Scientist: The target is an HPr family phosphocarrier protein.

Target sequence: MGILNSKTNSNSDPEDPNSNKVVREFVVGNKLGLHARPAAMFVRIANRYNSEIWVEKDGEEINGKSIMGLMLLAAGCGSRLKVTAIGPDARDAVGDLQELISRKFDEE

Starting minibinder: SEERIRELREQIRELDERIEGIYKRALYHIGIVKRSPKGSEAYNRARRQLERLAAEMDELFDEIDRLKEEIREIRRNQ

Predicted structure:
């Protein structure tokens, strides 16, 4: 029995495919960090989704749909961010945010 | 028309400059928030200023989006 395999679809199994919560950690890669333009890009993507989006740096958590909140993180290059999305479209939201961050907010 | 598109792009550039100016003003308050005890009057006052500046930036980003949509509309009708 069980000839089906184990699992390991990239570790999303601990979060049940029907789970409404997705957590992912990122590193800010652009030289200027999370200033107004990257913060606005993040917020505009986040606001396309119904899920709550929370961002944490160094123990401080802010609303990822708030440009003021993102600027307050003062996340410079190399900062580690934990993004938590909660809602029916959380996986898609985190995927788009991951793509934005991996492109360094289209900056150096 | 190309002349109208050129006008819209100039308006967008001016809005971008205003957003950058607002961000520079926000940096002052960001500094206060980072140095002040959470919940202190200075902290709370600086956060309220940041909320006002963020709301102003949001309005300018919304206007930029409207101008970009107008450019797209003009191009669809050419």
């Amino acid at each position: 029995m069980g000839i089906l395999n184990s699992k390991t679809n990239s570790n999303s199994d601990p979060e049940d495919p029907n789970s409404n919560k997705v957590v992912r950690e990122f590193v800010v890669g652009n030289k200027l960090g999370l200033h107004a333009r990257p913060a606005a890009m993040f917020v505009r993507i986040a606001n396309r989704y119904n899920s709550e989006i929370w961002v944490e740096k160094d123990g401080e958590e802010i609303n990822g749909k708030s440009i003021m909140g993102l600027m307050l993180l003062a996340a410079g290059c190399g900062s580690r961010l934990k993004v938590t999305a909660i809602g029916p479209d959380a996986r898609d939201a985190v995927g788009d945010l991951q793509e934005l961050i991996s492109r360094k907010f289209d900056e150096e | 028309s190309e002349e109208r598109i050129r006008e819209l792009r100039e308006q967008i550039r001016e809005l971008d400059e205003r957003i950058e100016g607002i961000y520079k003003r926000a940096l002052y308050h960001i500094g206060i928030v980072k140095r002040s005890p959470k919940g202190s009057e200075a902290y709370n006052r600086a956060r309220r200023q940041l909320e006002r500046l963020a709301a102003e930036m949001d309005e300018l980003f919304d206007e930029i989006d409207r101008l970009k949509e107008e450019i797209r509309e003009i191009r669809r009708n050419q």

All structures and outcomes here are computed predictions, not measurements.

The first trial is R47W/F61Y/D62W. Binder Arg47 rests on target Met68, Phe61 on target Ala40 and Arg44, and Asp62 pairs with that arginine. Should I prioritize it?

Colleague: No, predicted binding falls, so the starting design remains the incumbent. The variant has no reliable placement. Tryptophan cannot replace Asp62's salt bridge, which may contribute.

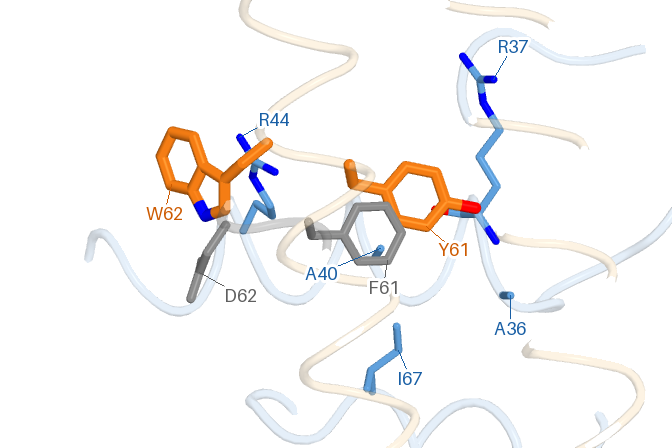
F61Y/D62W near target Ala40 and Arg44, with old side chains gray, new ones orange and target residues blue. The close-ups each come from a single predicted structure, whose polar contacts are dashed; the description keeps to bonds found in a majority of the models.

Scientist: In K38F/R47P/F61W, binder Arg47 and Phe61 change again, alongside Lys38, a loop residue with no steady contact. Does this compromise recognition?

Colleague: Yes, predicted recognition suffers severely, and no clear pose emerges. Proline probably disrupts the binder's second helix, though its effect isn't isolated.

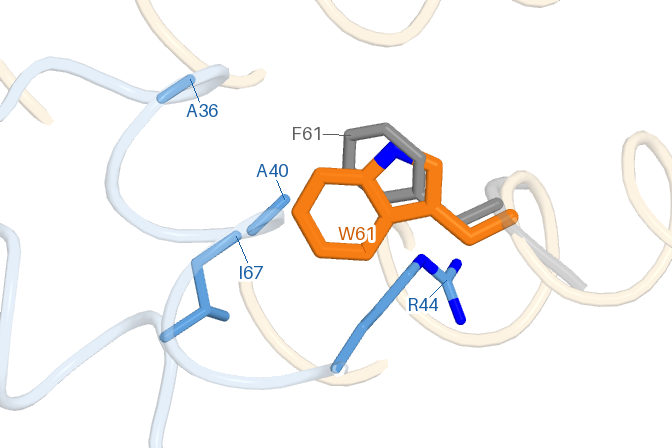
F61W overlaid on the incumbent's pose, near target Ala40, Arg44 and Ile67.

Scientist: V33A/E51P/F61M replaces residues touching target Leu72, Met68 and the Ala40/Arg44 patch, respectively. Is it an improvement or a regression?

Colleague: A regression in predicted binding, with no dependable contacts to read. Another proline within a helix is a plausible cause, and alanine offers Leu72 less surface.

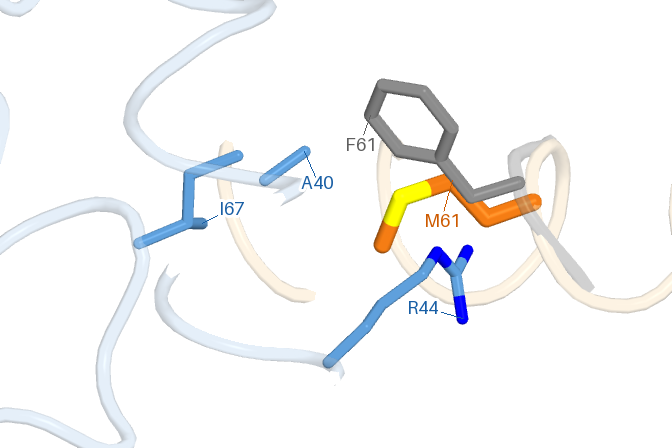
F61M overlaid on the incumbent's pose, beside target Ala40, Arg44 and Ile67.

Scientist: Should I prioritize K34L/E51R/F61L? Binder Lys34 grazes target Ala74, Glu51 lies against target Met68, and Phe61 against target Ala40 and Arg44.

Colleague: No, binding is expected to fall. The pose is uncertain, so I can only suspect the charge reversal or the loss of the aromatic ring.

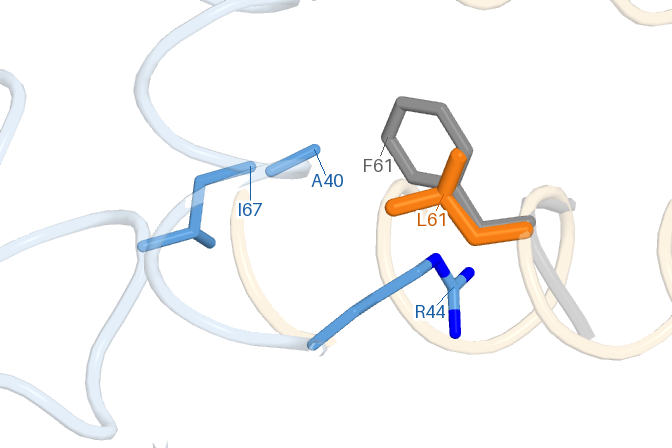
F61L superimposed on the incumbent's pose, with target Ala40, Arg44 and Ile67.

Scientist: Does R47Q/L50F/D62Q compromise recognition? Binder Arg47 and Leu50 share target Met68, Leu50 also meets target Leu72, and Asp62 pairs with target Arg44.

Colleague: Yes, modelled recognition weakens, and the binder finds no convincing position. Neutral glutamine gives up a salt bridge, a possible cost, but any of these mutations could matter.

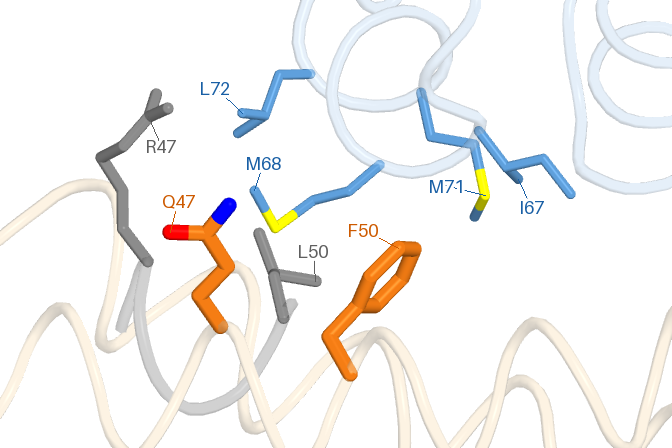
L50F/R47Q beside target Ile67, Met68, Met71 and Leu72.

Scientist: V33T/K34Q alters the valine on target Leu72 and the lysine brushing target Ala74. Improvement or regression?

Colleague: A predicted regression, without a trustworthy pose. Threonine resembles valine in shape but swaps a methyl for a hydroxyl, which may suit a leucine neighbor poorly.

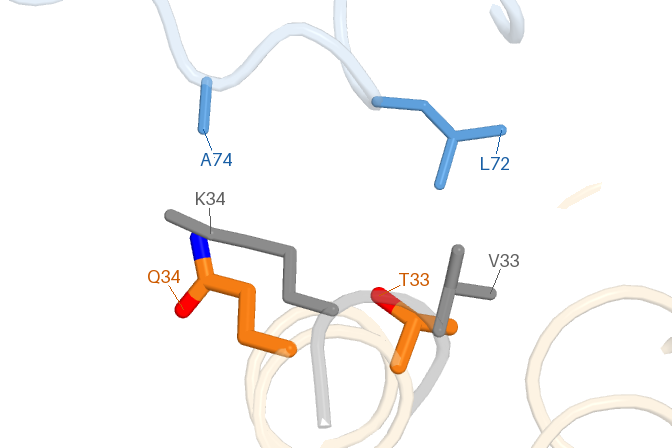
V33T/K34Q near target Leu72 and Ala74.

Scientist: Is Y23K/F61A/D65N worth prioritizing? Binder Tyr23 covers target His35, Ala36 and Met71, while Phe61 and Asp65 both engage target Arg44.

Colleague: No, computed binding drops, and the new contacts are unresolved. Removing both a ring and a negative charge probably weakens the hold on Arg44.

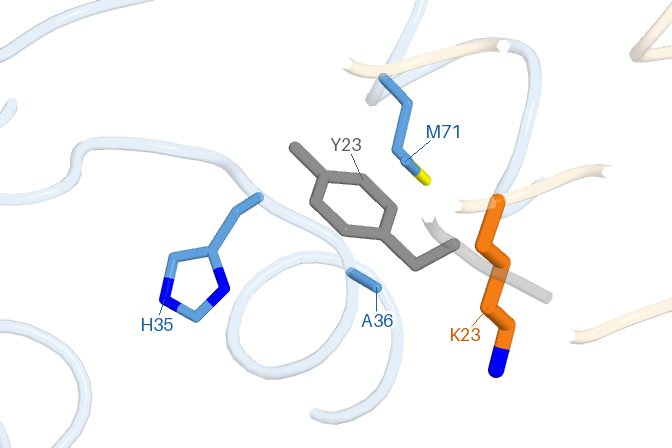
Y23K with target His35, Ala36 and Met71.

Scientist: K38L/L50I changes the binder's free loop lysine and its leucine against target Met68 and Leu72. Is recognition compromised?

Colleague: Yes, in the prediction, which leaves the placement doubtful. Isoleucine branches closer to the backbone and might fit differently, but no contacts explain the loss.

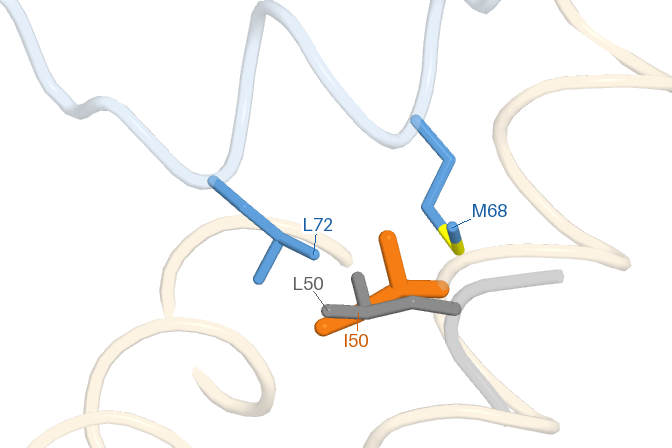
L50I beside target Met68 and Leu72.

Scientist: K38R/F61R replaces that same lysine and the ring on target Ala40 and Arg44. Is it better or worse than the incumbent?

Colleague: Worse in predicted binding, with no settled pose. Arginine at binder position 61 would bring positive charge near Arg44, so repulsion is plausible.

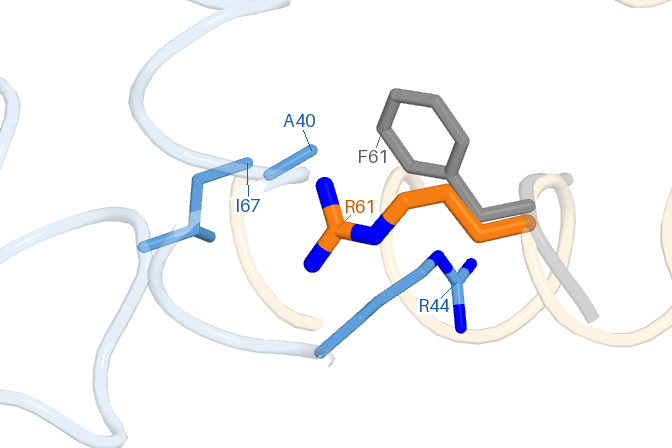
F61R overlaid on the incumbent's pose, near target Ala40, Arg44 and Ile67.

Scientist: Should I prioritize V33I/A55G/D58M? Binder Val33 touches target Leu72, while Ala55 and Asp58 have no regular partners.

Colleague: There's no particular reason to; predicted binding is about unchanged, so the incumbent stays. Binder Ile33 keeps the Leu72 contact, Met58 reaches target Val43 and Ile67, and Gly55 makes no steady contact. Glycine's tendency to loosen helices might offset the added packing.

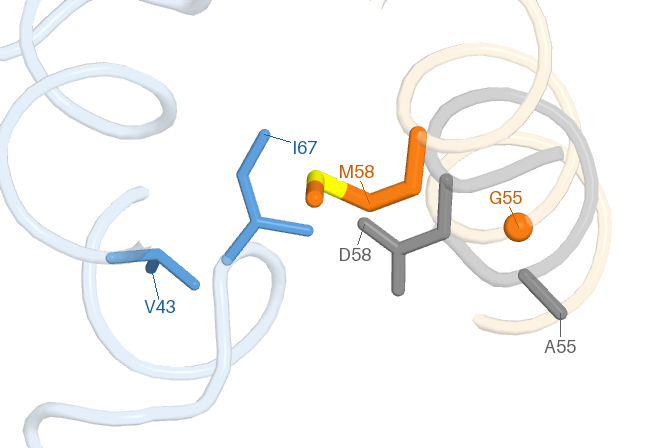
D58M/A55G with target Val43 and Ile67.

Scientist: Does Y23F/V33L/D62Y compromise recognition? The original tyrosine meets target His35, Ala36 and Met71, the valine target Leu72, and the aspartate target Arg44.

Colleague: Yes, recognition is predicted to decline, and the arrangement is unclear. As with the earlier Asp62 replacements, the missing charge is a suspect, though it never changes alone.

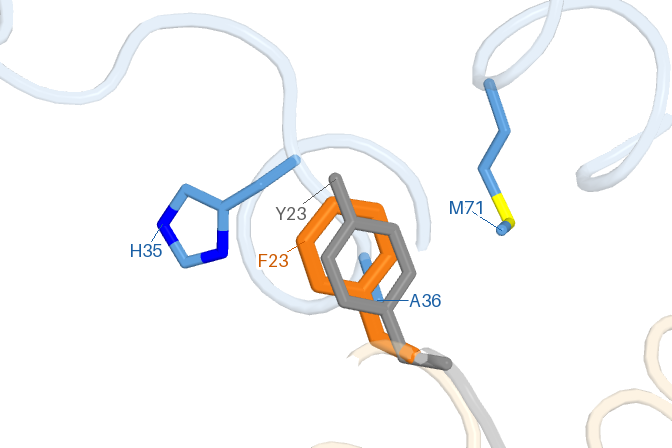
Y23F beside target His35, Ala36 and Met71.

Scientist: Y23F/R47Q changes that tyrosine again, along with the arginine on target Met68. Improvement or regression?

Colleague: A regression in modelled binding, again without a reliable pose. Binder Asp62 is intact here, so the loss presumably involves Tyr23's hydroxyl, Arg47's side chain, or both.

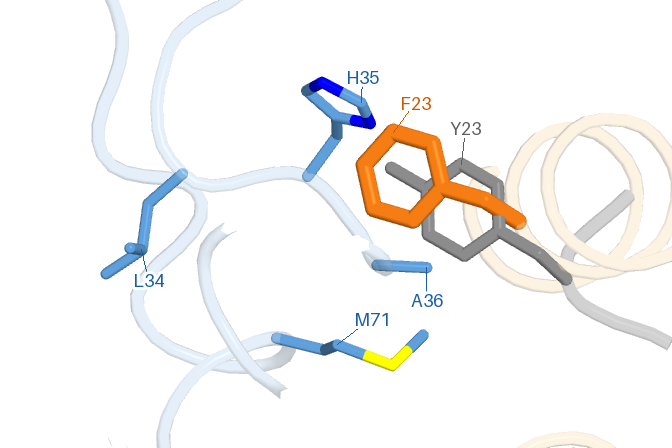
Y23F among target Leu34, His35, Ala36 and Met71.

Scientist: Would you prioritize R47K/L50M/M57F? Binder Arg47 and Leu50 contact target Met68, Leu50 also target Leu72, and Met57 target Met71.

Colleague: No, expected binding falls, and the binder can't be placed with confidence. Charge and hydrophobic character are broadly preserved, which suggests that shape matters on this patch.

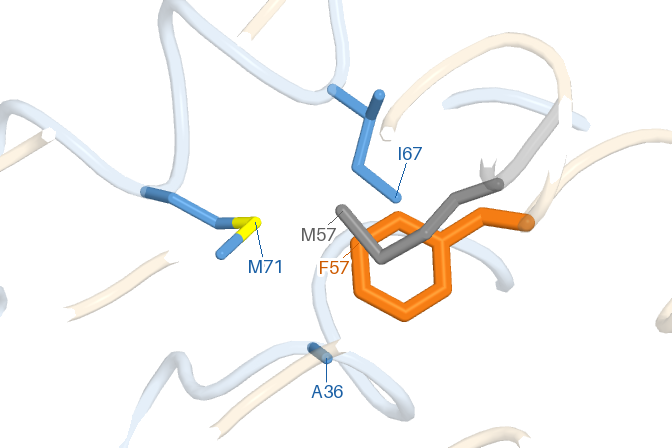
M57F near target Ala36, Ile67 and Met71.

Scientist: I30T/F61R replaces the isoleucine on target Met71 and the ring on target Ala40 and Arg44. Does recognition suffer?

Colleague: Yes, it is predicted to, with no well-defined pose. Both mutations make hydrophobic contact residues polar, probably at a cost to packing.

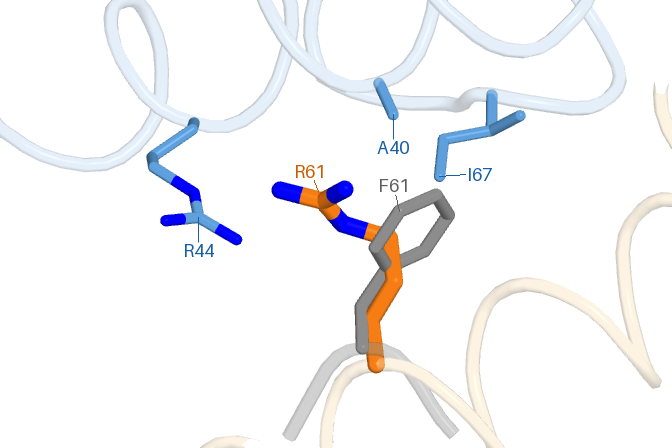
F61R with target Ala40, Arg44 and Ile67.

Scientist: K24V/I64E changes a residue in each binder helix, neither in steady contact with the target. Improvement or regression?

Colleague: An improvement in predicted binding, and it becomes the incumbent. Binder Glu64 forms a salt bridge with target Arg37, while Val24 still has no steady partner. The new charge pair is the likelier explanation, although the mutations aren't tested separately.

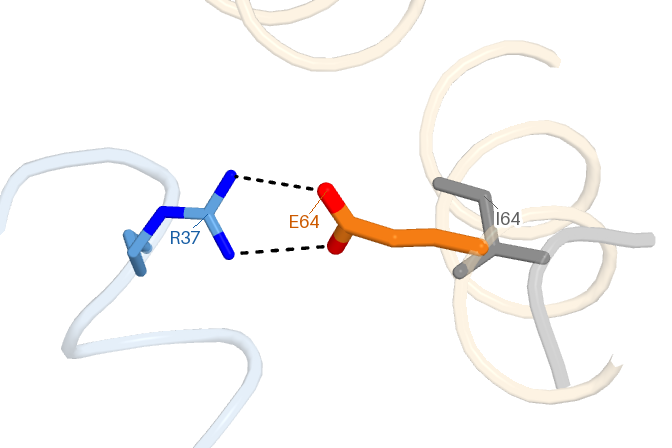
I64E beside target Arg37.

Scientist: On that background, should I prioritize Y23I/L50V/F61M? Binder Tyr23 meets target His35, Ala36 and Met71, and Leu50 target Met68 and Leu72. Phe61 now nestles among target Ala36, Arg37, Ala40, Arg44 and Ile67.

Colleague: No, predicted binding falls sharply, and no credible pose remains. All three side chains shrink, possibly removing too much packing across the interface at once.

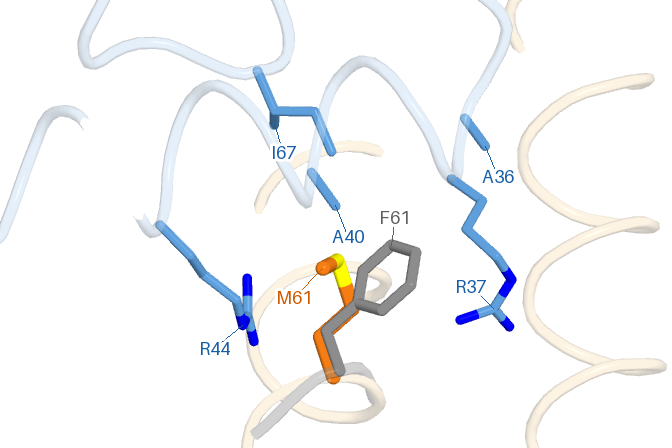
F61M overlaid on the incumbent's pose, amid target Ala36, Arg37, Ala40, Arg44 and Ile67.

Scientist: Y23D/L50F/A54V replaces the same tyrosine and leucine, plus binder Ala54, which touches target Met68. Does it compromise recognition?

Colleague: No, predicted recognition improves greatly, making this the incumbent. The binder shifts. Its Asp23 sits against target His35 and Ala36, hydrogen bonding to His35 and the backbone of Ala36 and Arg37. Its Phe50 lies across target Ile67, Met68 and Met71, and Val54 meets that isoleucine too.

Elsewhere, binder Ile19, Leu27 and Ile30 gain contacts with target Arg37, His35 and Met68, respectively. Binder Val33 leaves target Leu72, and Lys34 loses its salt bridge to target Glu60 and its hydrogen bond to Leu72's backbone.

A carboxylate is a good acceptor for backbone NH groups, so Asp23 may anchor the pose while the larger hydrophobic residues fill it out. L50F also appears in an earlier losing variant, so context probably matters.

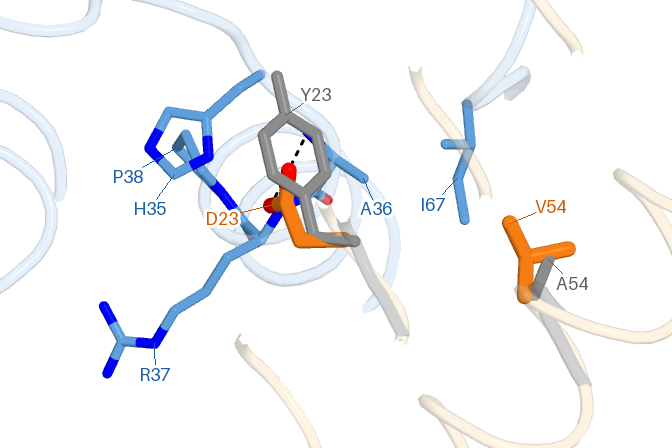
Y23D/A54V near target His35, Ala36, Arg37 and Ile67, with the earlier binder overlaid on the variant's pose.

Scientist: With those mutations carried forward, binder Val33 only skims target Met68, and Arg47 rests on it. Is V33I/R47Y an improvement or a regression?

Colleague: Neither; predicted binding is on par, and the incumbent stays. Binder Tyr47 keeps the Met68 contact, Ile33 and Phe50 reach target Leu72, and Lys34 recovers its bonds to target Glu60 and Leu72. However, binder Ile19 and Asp23 let go of target Arg37, and Leu27 of target His35. Gains at one end seem to cancel losses at the other.

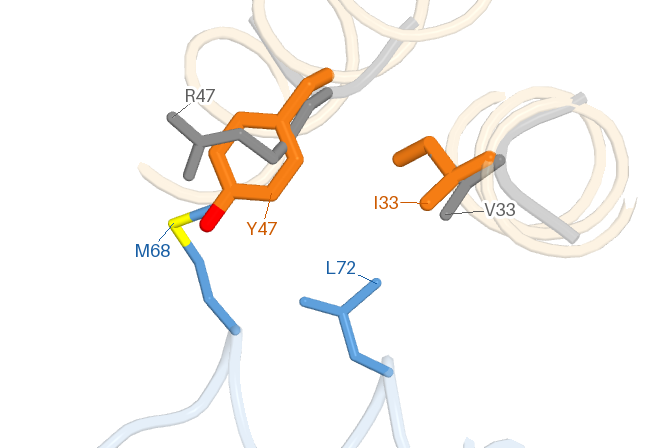
V33I/R47Y near target Met68 and Leu72, with the incumbent overlaid on the variant's pose.

Scientist: Should I prioritize V33M/K34Y/F50W? Binder Val33 skims target Met68, Lys34 leans on target Leu72, and Phe50 spans target Ile67, Met68 and Met71.

Colleague: No, computed binding drops steeply. The pose moves, leaving binder Met33 without a steady partner, Tyr34 just grazing target Leu72, and Trp50 hardly reaching target Met71. Binder Phe61 gains target Arg37, but Ile19 and Asp23 lose it, and Leu27 loses target His35. Tryptophan may be too bulky here, though the other mutations could share the blame.

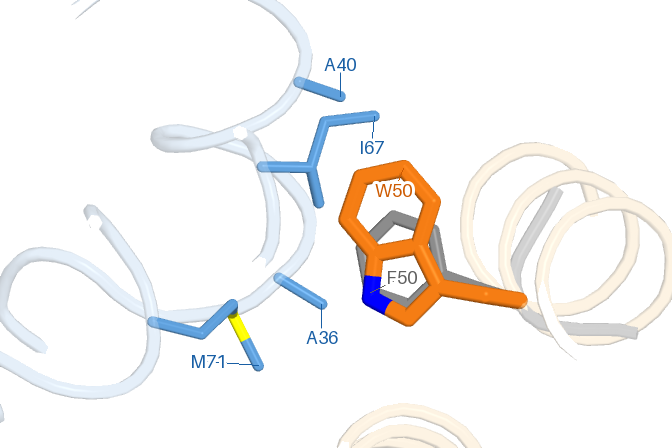
F50W near target Ala36, Ala40, Ile67 and Met71, with the incumbent overlaid on the variant's pose.

Scientist: Which design is best overall?

Colleague: The one carrying Y23D/K24V/L50F/A54V/I64E. It is predicted to bind far better than the start, with a confidently modelled interface.

Final sequence: SEERIRELREQIRELDERIEGIDVRALYHIGIVKRSPKGSEAYNRARRQFERLVAEMDELFDEEDRLKEEIREIRRNQ

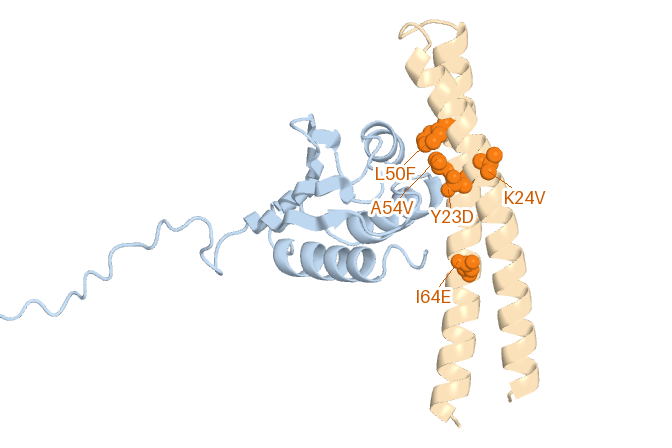
The final complex, with the target pale blue, the binder pale orange and side chains that differ from the start as orange spheres.

Scientist: So what does this target want from a binder?

Colleague: The predictions favor a short hydrogen-bond acceptor, aspartate, at binder position 23, facing target His35 and the backbone of Ala36 and Arg37. Binder Ile19, Leu27 and Met57 pack around that site. Over target Ile67, Met68 and Met71, they favor hydrophobic cover from binder Ile30, Phe50 and Val54, with Lys34 and Arg47 resting on target Leu72 and Met68. Asp23, Phe50 and Val54 are supported only as a set.

Target Arg44 is best served by binder Phe61 and the acidic Asp58, Asp62 and Asp65. Binder Glu64 arrives with a predicted gain, but its bridge to target Arg37 isn't among the final contacts.

The predictions argue against prolines in the second helix, threonine at positions 30 and 33, tryptophan at 50, and replacing Phe61 or the acids at 62 and 65. Each of those warnings comes from combined mutations, so the cost of any single one remains an inference.